The binder covered a patch of strands and loops, bordered by a short helix, on a bacterial PAAR domain-containing protein. This surface offered small hydrophobic side chains, exposed backbone and scattered charges.

Target sequence: MSHTGIFKITDLTYRLGAEGGLARALQIEATCTACGAAGVWNEQEMEHVKGGTVLSCPVCGKRQAISNARLIACPSDIRHPRS

Starting minibinder, 69 residues: SILENIPDVAGMSDRNLERMLSIIDEVVKKGLSEKEARRKFRALLRAVNPEFSDRFIEVRIDNILDAIQ

Computed backbone of the complex, before any changes:
């Protein structure tokens, strides 16, 4: 499931952790379901916190805390690991 | 179901999902105050993953409360 509540994730690039999980999101493409805006967040545009990522829509200001568990649960065809 | 409108339930055990639904029910049907709801959600989210930062938890609580209103 690519839906986080506010953001529908359409693409995710992430750094693999030592145990094969997600260590850090590097790029997220998503649509804000509150206002419909599509966006691309690179690493510097995300708020990286312990346990997940906070995204903020640059158009409407809505924000979402997205857990690492939710990010890694994205379908494999939109999820791109990097070392 | 109401879970389809609640953001980011991935990785939660069935027990923790039941606890979340119970708190939502208290807010929606029994008039639990926002202050009390935040306290209960905070305790739940700390139990879900002790690695969640305070910042993550507070934004997640905001997301939950927005979804049920």
């Amino acid at each position: 499931m690519s839906h986080t509540g506010i953001f529908k994730i359409t693409d995710l690039t992430y750094r693999l952790g030592a145990e094969g999980g997600l260590a850090r999101a590097l790029q997220i493409e998503a649509t804000c379901t509150a206002c419909g805006a599509a966006g691309v967040w690179n690493e510097q545009e995300m708020e990286h916190v312990k346990g997940g990522t906070v995204l903020s829509c640059p158009v409407c200001g809505k924000r979402q805390a997205i857990s690492n568990a939710r990010l890694i649960a994205c379908p494999s065809d939109i999820r791109h690991p990097r070392s | 179901s109401i879970l389809e409108n609640i953001p980011d339930v991935a990785g939660m055990s069935d027990r923790n999902l039941e606890r979340m639904l119970s708190i939502i029910d208290e807010v929606v049907k029994k008039g639990l105050s926002e202050k009390e709801a935040r306290r209960k959600f905070r305790a739940l989210l700390r139990a879900v993953n002790p690695e969640f930062s305070d910042r993550f938890i507070e934004v997640r609580i905001d997301n939950i409360l927005d979804a049920i209103q």

Initially, the binder's fourth helix lay across the target's strands, the preceding loop met target Lys50, and the first helix reached target Ser67 and Arg70. Every structure and outcome here came from a prediction model and its scoring of the interface, with nothing measured by assay. Each mutant was compared with the parent sequence, meaning the best binder up to that point.

## Mutant 1: positions 36 and 51

The pair p.Glu36Thr and p.Glu51Asp ranked lower and was dropped. Binder position 36, in the third helix, had no steady target contact with either side chain. In the loop, the shorter Asp51 still lay against target Lys50 and added a salt bridge, so the contacts did not explain the decline.

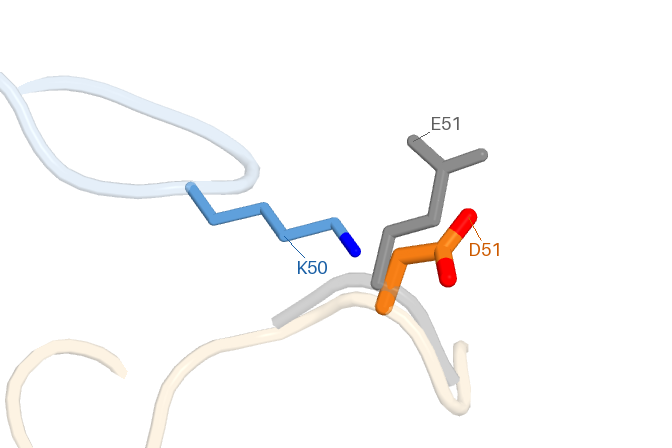
The p.Glu51Asp change beside target Lys50, with the old side chain gray, the new one orange and the target blue. Throughout, dashed lines are the polar contacts of just the one model drawn; some don't hold up in repeat predictions, and the text doesn't count them.

## Mutant 2: position 7

The change p.Pro7Leu was predicted to be advantageous and entered the parent sequence. Proline had grazed target Thr4, Gly5 and Gln64, whereas leucine made no lasting contact. However, binder Ile2 and Asn5 now reached target Gly5 and Thr4, and binder Arg60 hydrogen-bonded to the backbone of target Ala65. Removing a rigid proline may have let the first helix settle differently.

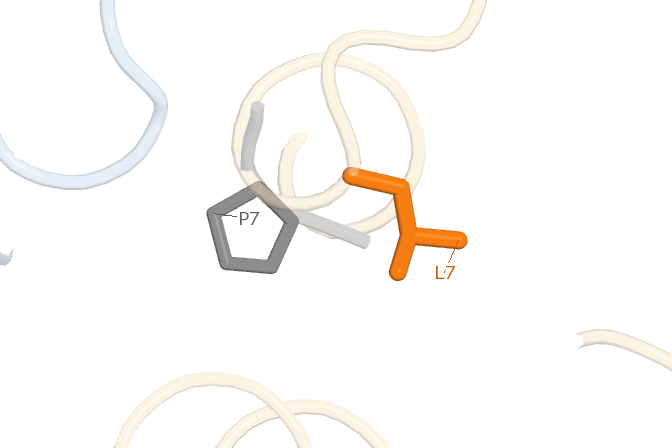
The p.Pro7Leu change, with the old binder laid onto the new pose.

## Mutant 3: positions 51 and 63

Together, p.Glu51Gln and p.Asn63Asp were far inferior by the score and were discarded. The model could not place this binder reliably. Binder Asn63 had hydrogen-bonded to the backbone of target Arg63 and Ala65. Aspartate lacks the amide's hydrogen-bond donor, a plausible cause, although removing the charge beside target Lys50 could also have mattered.

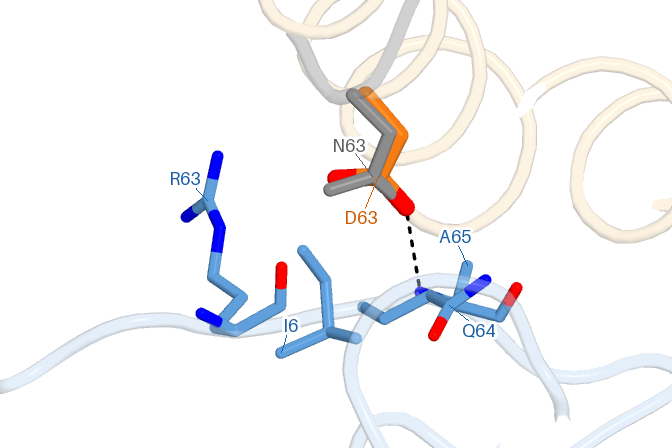
The p.Asn63Asp change with target Ile6, Arg63, Gln64 and Ala65.

## Mutant 4: position 53

Predicted affinity was lower with p.Ser53Gln, so serine stayed. Glutamine reached target Val49 and still hydrogen-bonded to target Lys50, but serine's backbone-to-backbone bond with that lysine disappeared. The longer side chain may have displaced the binder's loop.

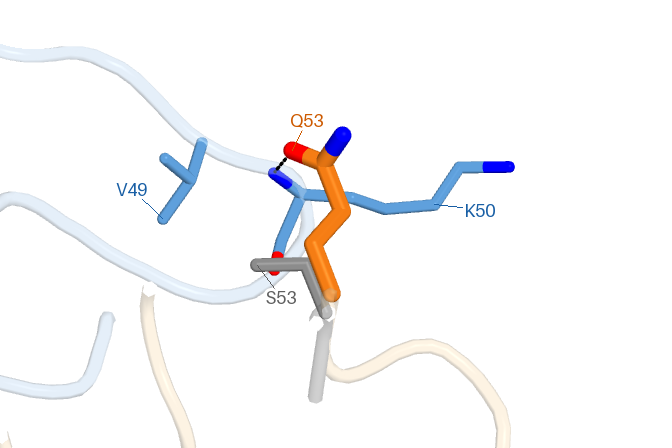
The p.Ser53Gln change beside target Val49 and Lys50.

## Mutant 5: positions 9 and 43

Combining p.Val9Ala and p.Ala43Ser gave a mutant that ranked far higher and became the parent sequence. Neither position, in the first and third helices respectively, steadily touched the target before or after. Binder Phe52 regained contact with target Gly51, but that hardly explained so large a gain, and neither change could be credited alone.

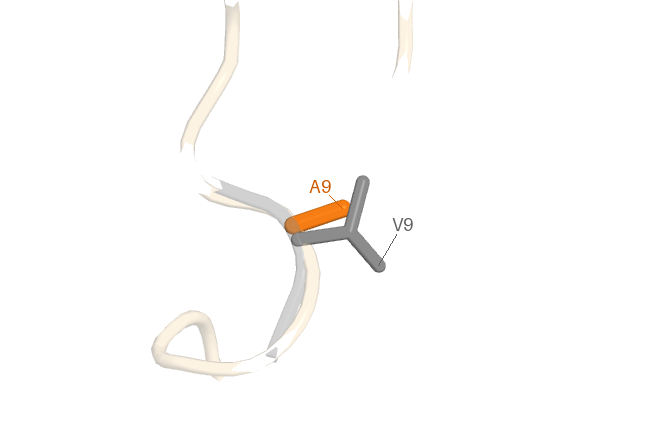
The p.Val9Ala change, with no target residue close enough to draw.

## Mutant 6: positions 8 and 51

The changes p.Asp8Val and p.Glu51Gly were predicted to be severely damaging and were not kept. No dependable binding arrangement emerged. Valine could not reproduce the hydrogen bond from binder Asp8 to target Ser67, and glycine may have loosened the loop near target Lys50. Either could have contributed.

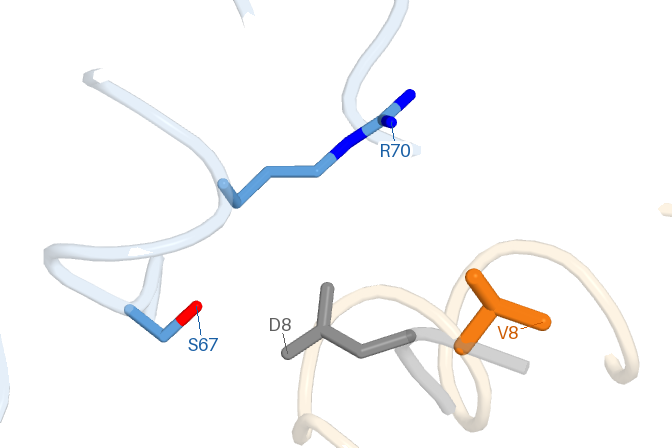
The p.Asp8Val change near target Ser67 and Arg70, with the mutant laid onto the earlier pose.

## Mutant 7: position 51

On its own, p.Glu51Asp ranked far lower, and the parent sequence stood. Glutamate had only brushed target Lys50 and Gly51, while aspartate formed a salt bridge with the lysine. Meanwhile, binder Asn5, Asp8 and Phe52 lost contacts with target Thr4, Ser67 and Gly51, respectively. Bridging with a shorter side chain may have pulled the binder out of position.

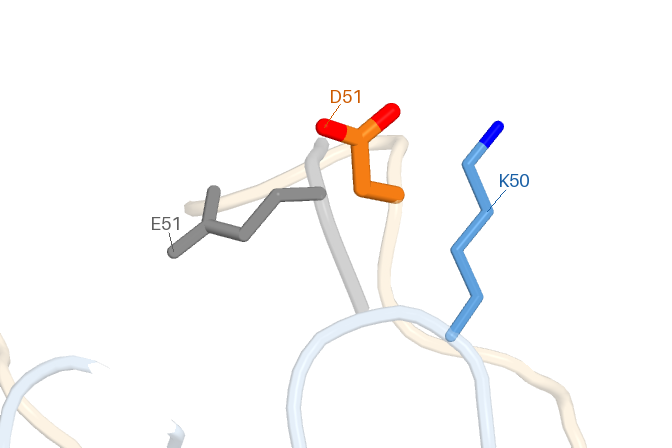
The p.Glu51Asp change next to target Lys50.

## Mutant 8: positions 53 and 62

With p.Ser53Glu and p.Asp62Arg, the mutant was expected to be a much weaker binder and was set aside. Binder Glu53 rested on target Val49 but lost serine's hydrogen bonds to target Lys50. Reversing the charge at binder position 62 removed a salt bridge to target Arg63 and may have introduced repulsion.

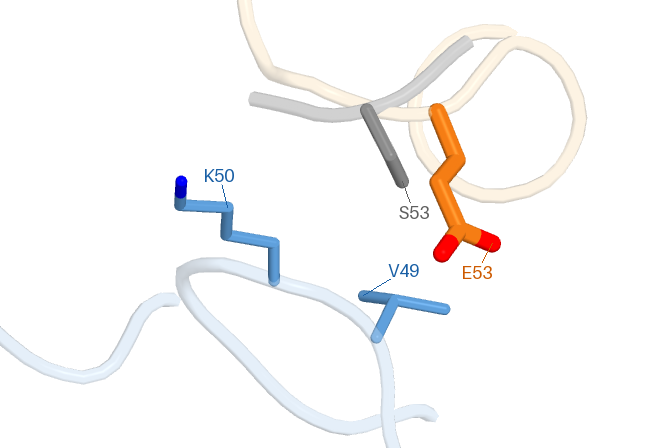
The p.Ser53Glu change with target Val49 and Lys50.

## Mutant 9: positions 2 and 62

The combination of p.Ile2Tyr and p.Asp62Val was inferior by the score and went no further. Tyrosine lay against target Gly5 as isoleucine had, but uncharged valine could not pair with target Arg63. The missing salt bridge was a plausible cause, though it was not tested alone.

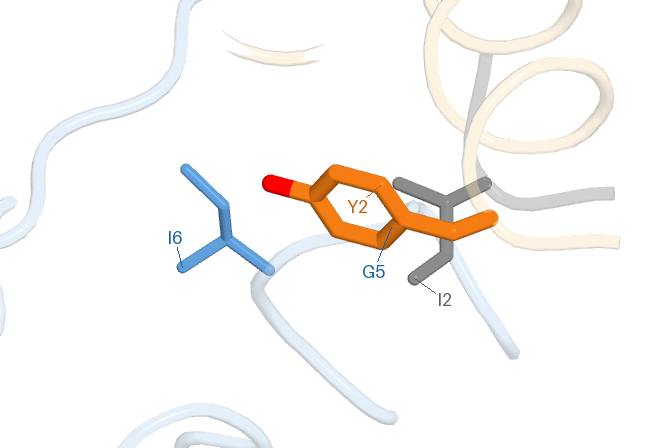
The p.Ile2Tyr change beside target Gly5 and Ile6.

## Mutant 10: positions 52 and 60

Introducing p.Phe52Asp and p.Arg60Met lowered predicted affinity, so neither was retained. The ring of binder Phe52 had covered target Gly51 and Ser67, whereas the small, charged aspartate only skimmed target Lys50 and Gly51. Methionine gave up arginine's hydrogen bond to the backbone of target Ala65.

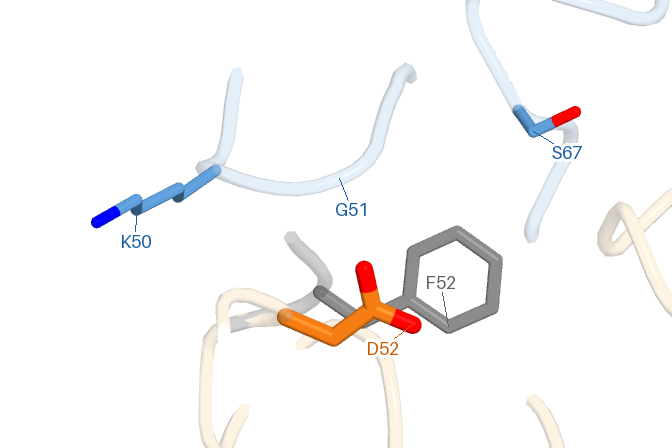
The p.Phe52Asp change with target Lys50, Gly51 and Ser67.

## Mutant 11: position 36

Alone, p.Glu36Thr was predicted to be strongly damaging and was rejected. Neither residue steadily contacted the target, yet binder Phe52, Ser53 and Phe56 each lost some packing against it. Threonine branches near the backbone and suits helices less than glutamate, so it may have disturbed the fold supporting the interface.

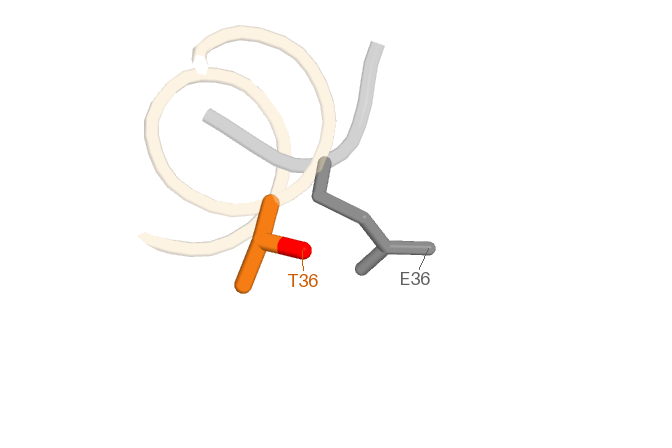
The p.Glu36Thr change, with no target residue near enough to show.

## Mutant 12: position 44

The p.Leu44Phe mutant ranked lower, leaving the parent sequence in place. This third-helix position had no persistent target contact in either form. Binder Asn5 lost its contact with target Thr4, but the cause of the decline remained unclear.

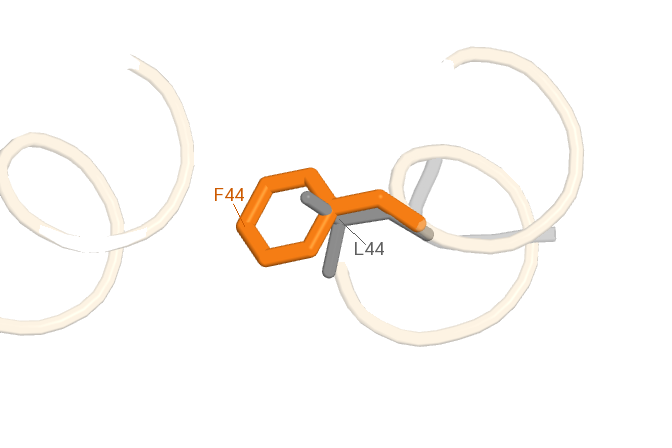
The p.Leu44Phe change, with no target residue in drawing range.

## Mutant 13: positions 7 and 60

Carrying p.Leu7Val and p.Arg60His, this mutant was superior by the score and became the parent sequence. Valine, like leucine, made no steady target contact, and histidine lost arginine's hydrogen bond to target Ala65. Along the first helix, binder Ile2, Asn5 and Asp8 gave up contacts, while binder Ile6 met target Gly5 and the backbone of binder Ala9 hydrogen-bonded to target Ser67. This shift may have helped, although similar bonds had appeared in lower-ranking mutants.

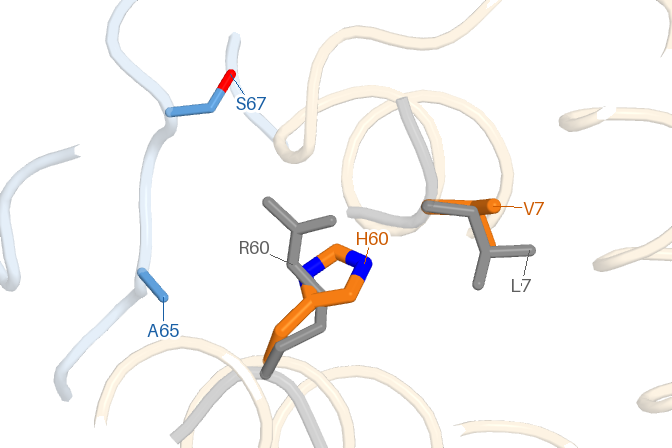
The p.Arg60His and p.Leu7Val changes with target Ala65 and Ser67.

## Mutant 14: position 55

A weaker binder was expected from p.Arg55Asn, and arginine was kept. In the fourth helix, binder Arg55 had lain along target Glu47 and Val49, forming a salt bridge with the glutamate. Asparagine offered only a hydrogen bond to that glutamate. Arginine's reach and charge apparently outweighed any repulsion from nearby target Arg63.

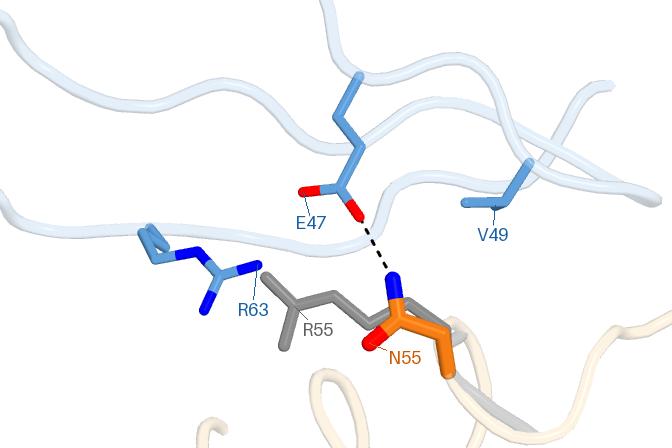
The p.Arg55Asn change with target Glu47, Val49 and Arg63.

## Mutant 15: position 56

Predicted affinity was far lower after p.Phe56Ala, which was discarded. Binder Phe56 had nestled among target Val49, Gly52, Ala65, Ile66 and Ser67. Alanine's methyl group scarcely reached target Val49 and Ala65, probably leaving the middle of the interface unfilled.

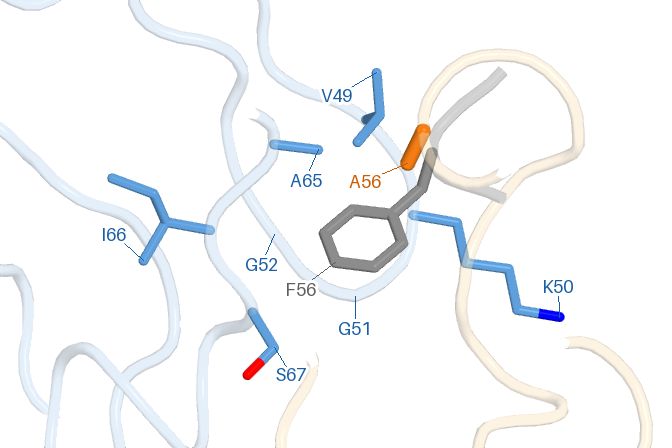
The p.Phe56Ala change amid target Val49 to Gly52 and Ala65 to Ser67.

## Mutant 16: positions 8 and 10

The pair p.Asp8His and p.Ala10Ile ranked much lower and was not carried forward. Aspartate had only grazed target Arg70, while histidine bonded to it through its own backbone and reached target His3 and Thr4. Binder position 10, however, lost its backbone hydrogen bond to target Ser67. The added bulk may have shifted the first helix unfavorably.

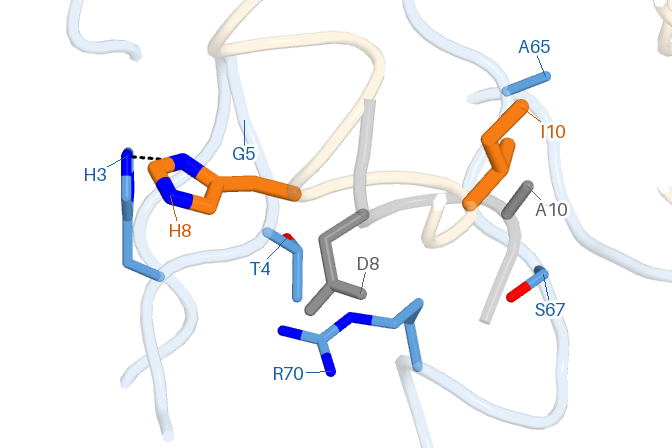
The p.Asp8His and p.Ala10Ile changes with target His3, Thr4, Gly5, Ala65, Ser67 and Arg70.

## Mutant 17: position 5

The change p.Asn5Tyr was predicted to be tolerated, ranking about level with the parent sequence, which was retained. Asparagine had lightly touched target His3, Thr4 and Gly5. Tyrosine settled against target His3, a contact that seemingly added little.

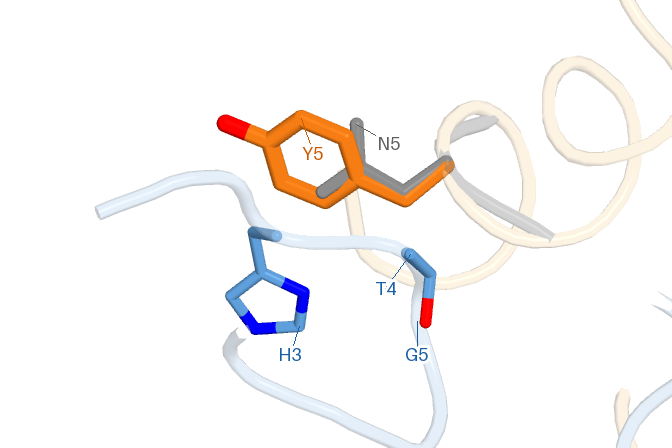
The p.Asn5Tyr change near target His3, Thr4 and Gly5.

## The resulting design

Mutant 13 was the best overall and ranked far higher than the start, with a confidently predicted interface. It differed from the start by p.Pro7Val, p.Val9Ala, p.Ala43Ser and p.Arg60His.

Final sequence: SILENIVDAAGMSDRNLERMLSIIDEVVKKGLSEKEARRKFRSLLRAVNPEFSDRFIEVHIDNILDAIQ

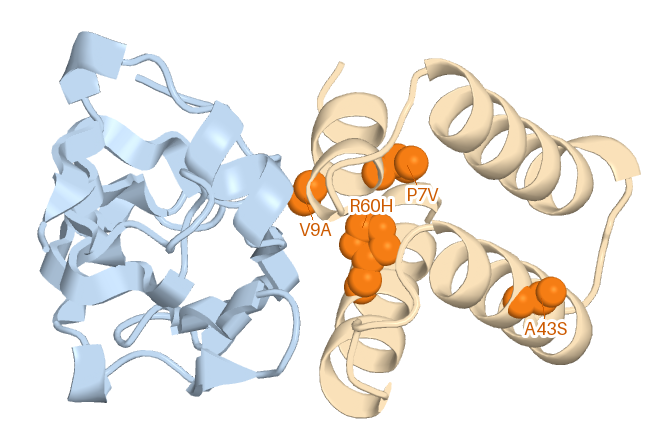
The whole final complex, with the target pale blue, the binder pale orange and side chains that differ from the start as orange spheres.

## What the predictions favored

The predictions favored a large aromatic side chain at binder position 56, flanked by Phe52 and the hydrophobic Val59, which was never varied. Around this center they favored complementary charges: a long, positive residue at binder position 55 for target Glu47, and an acid at binder position 62 for target Arg63. Binder Ser53 and Asn63 suited the target's exposed backbone, while the backbone of binder Ala9, Ala10 and Gly11 held target Ser67. The evidence for binder positions 9, 10, 52, 62 and 63 came only from paired changes.

The changes to avoid in the binder were shrinking Phe56 or Arg55, enlarging Ser53, and shortening Glu51, which formed its own salt bridge with target Lys50 in the final design. Away from the interface, Thr36 and Phe44 were disfavored in the third helix. Every gain came from side chains with little or no target contact, suggesting that the predictions favored keeping the central contacts while adjusting the helices that positioned them.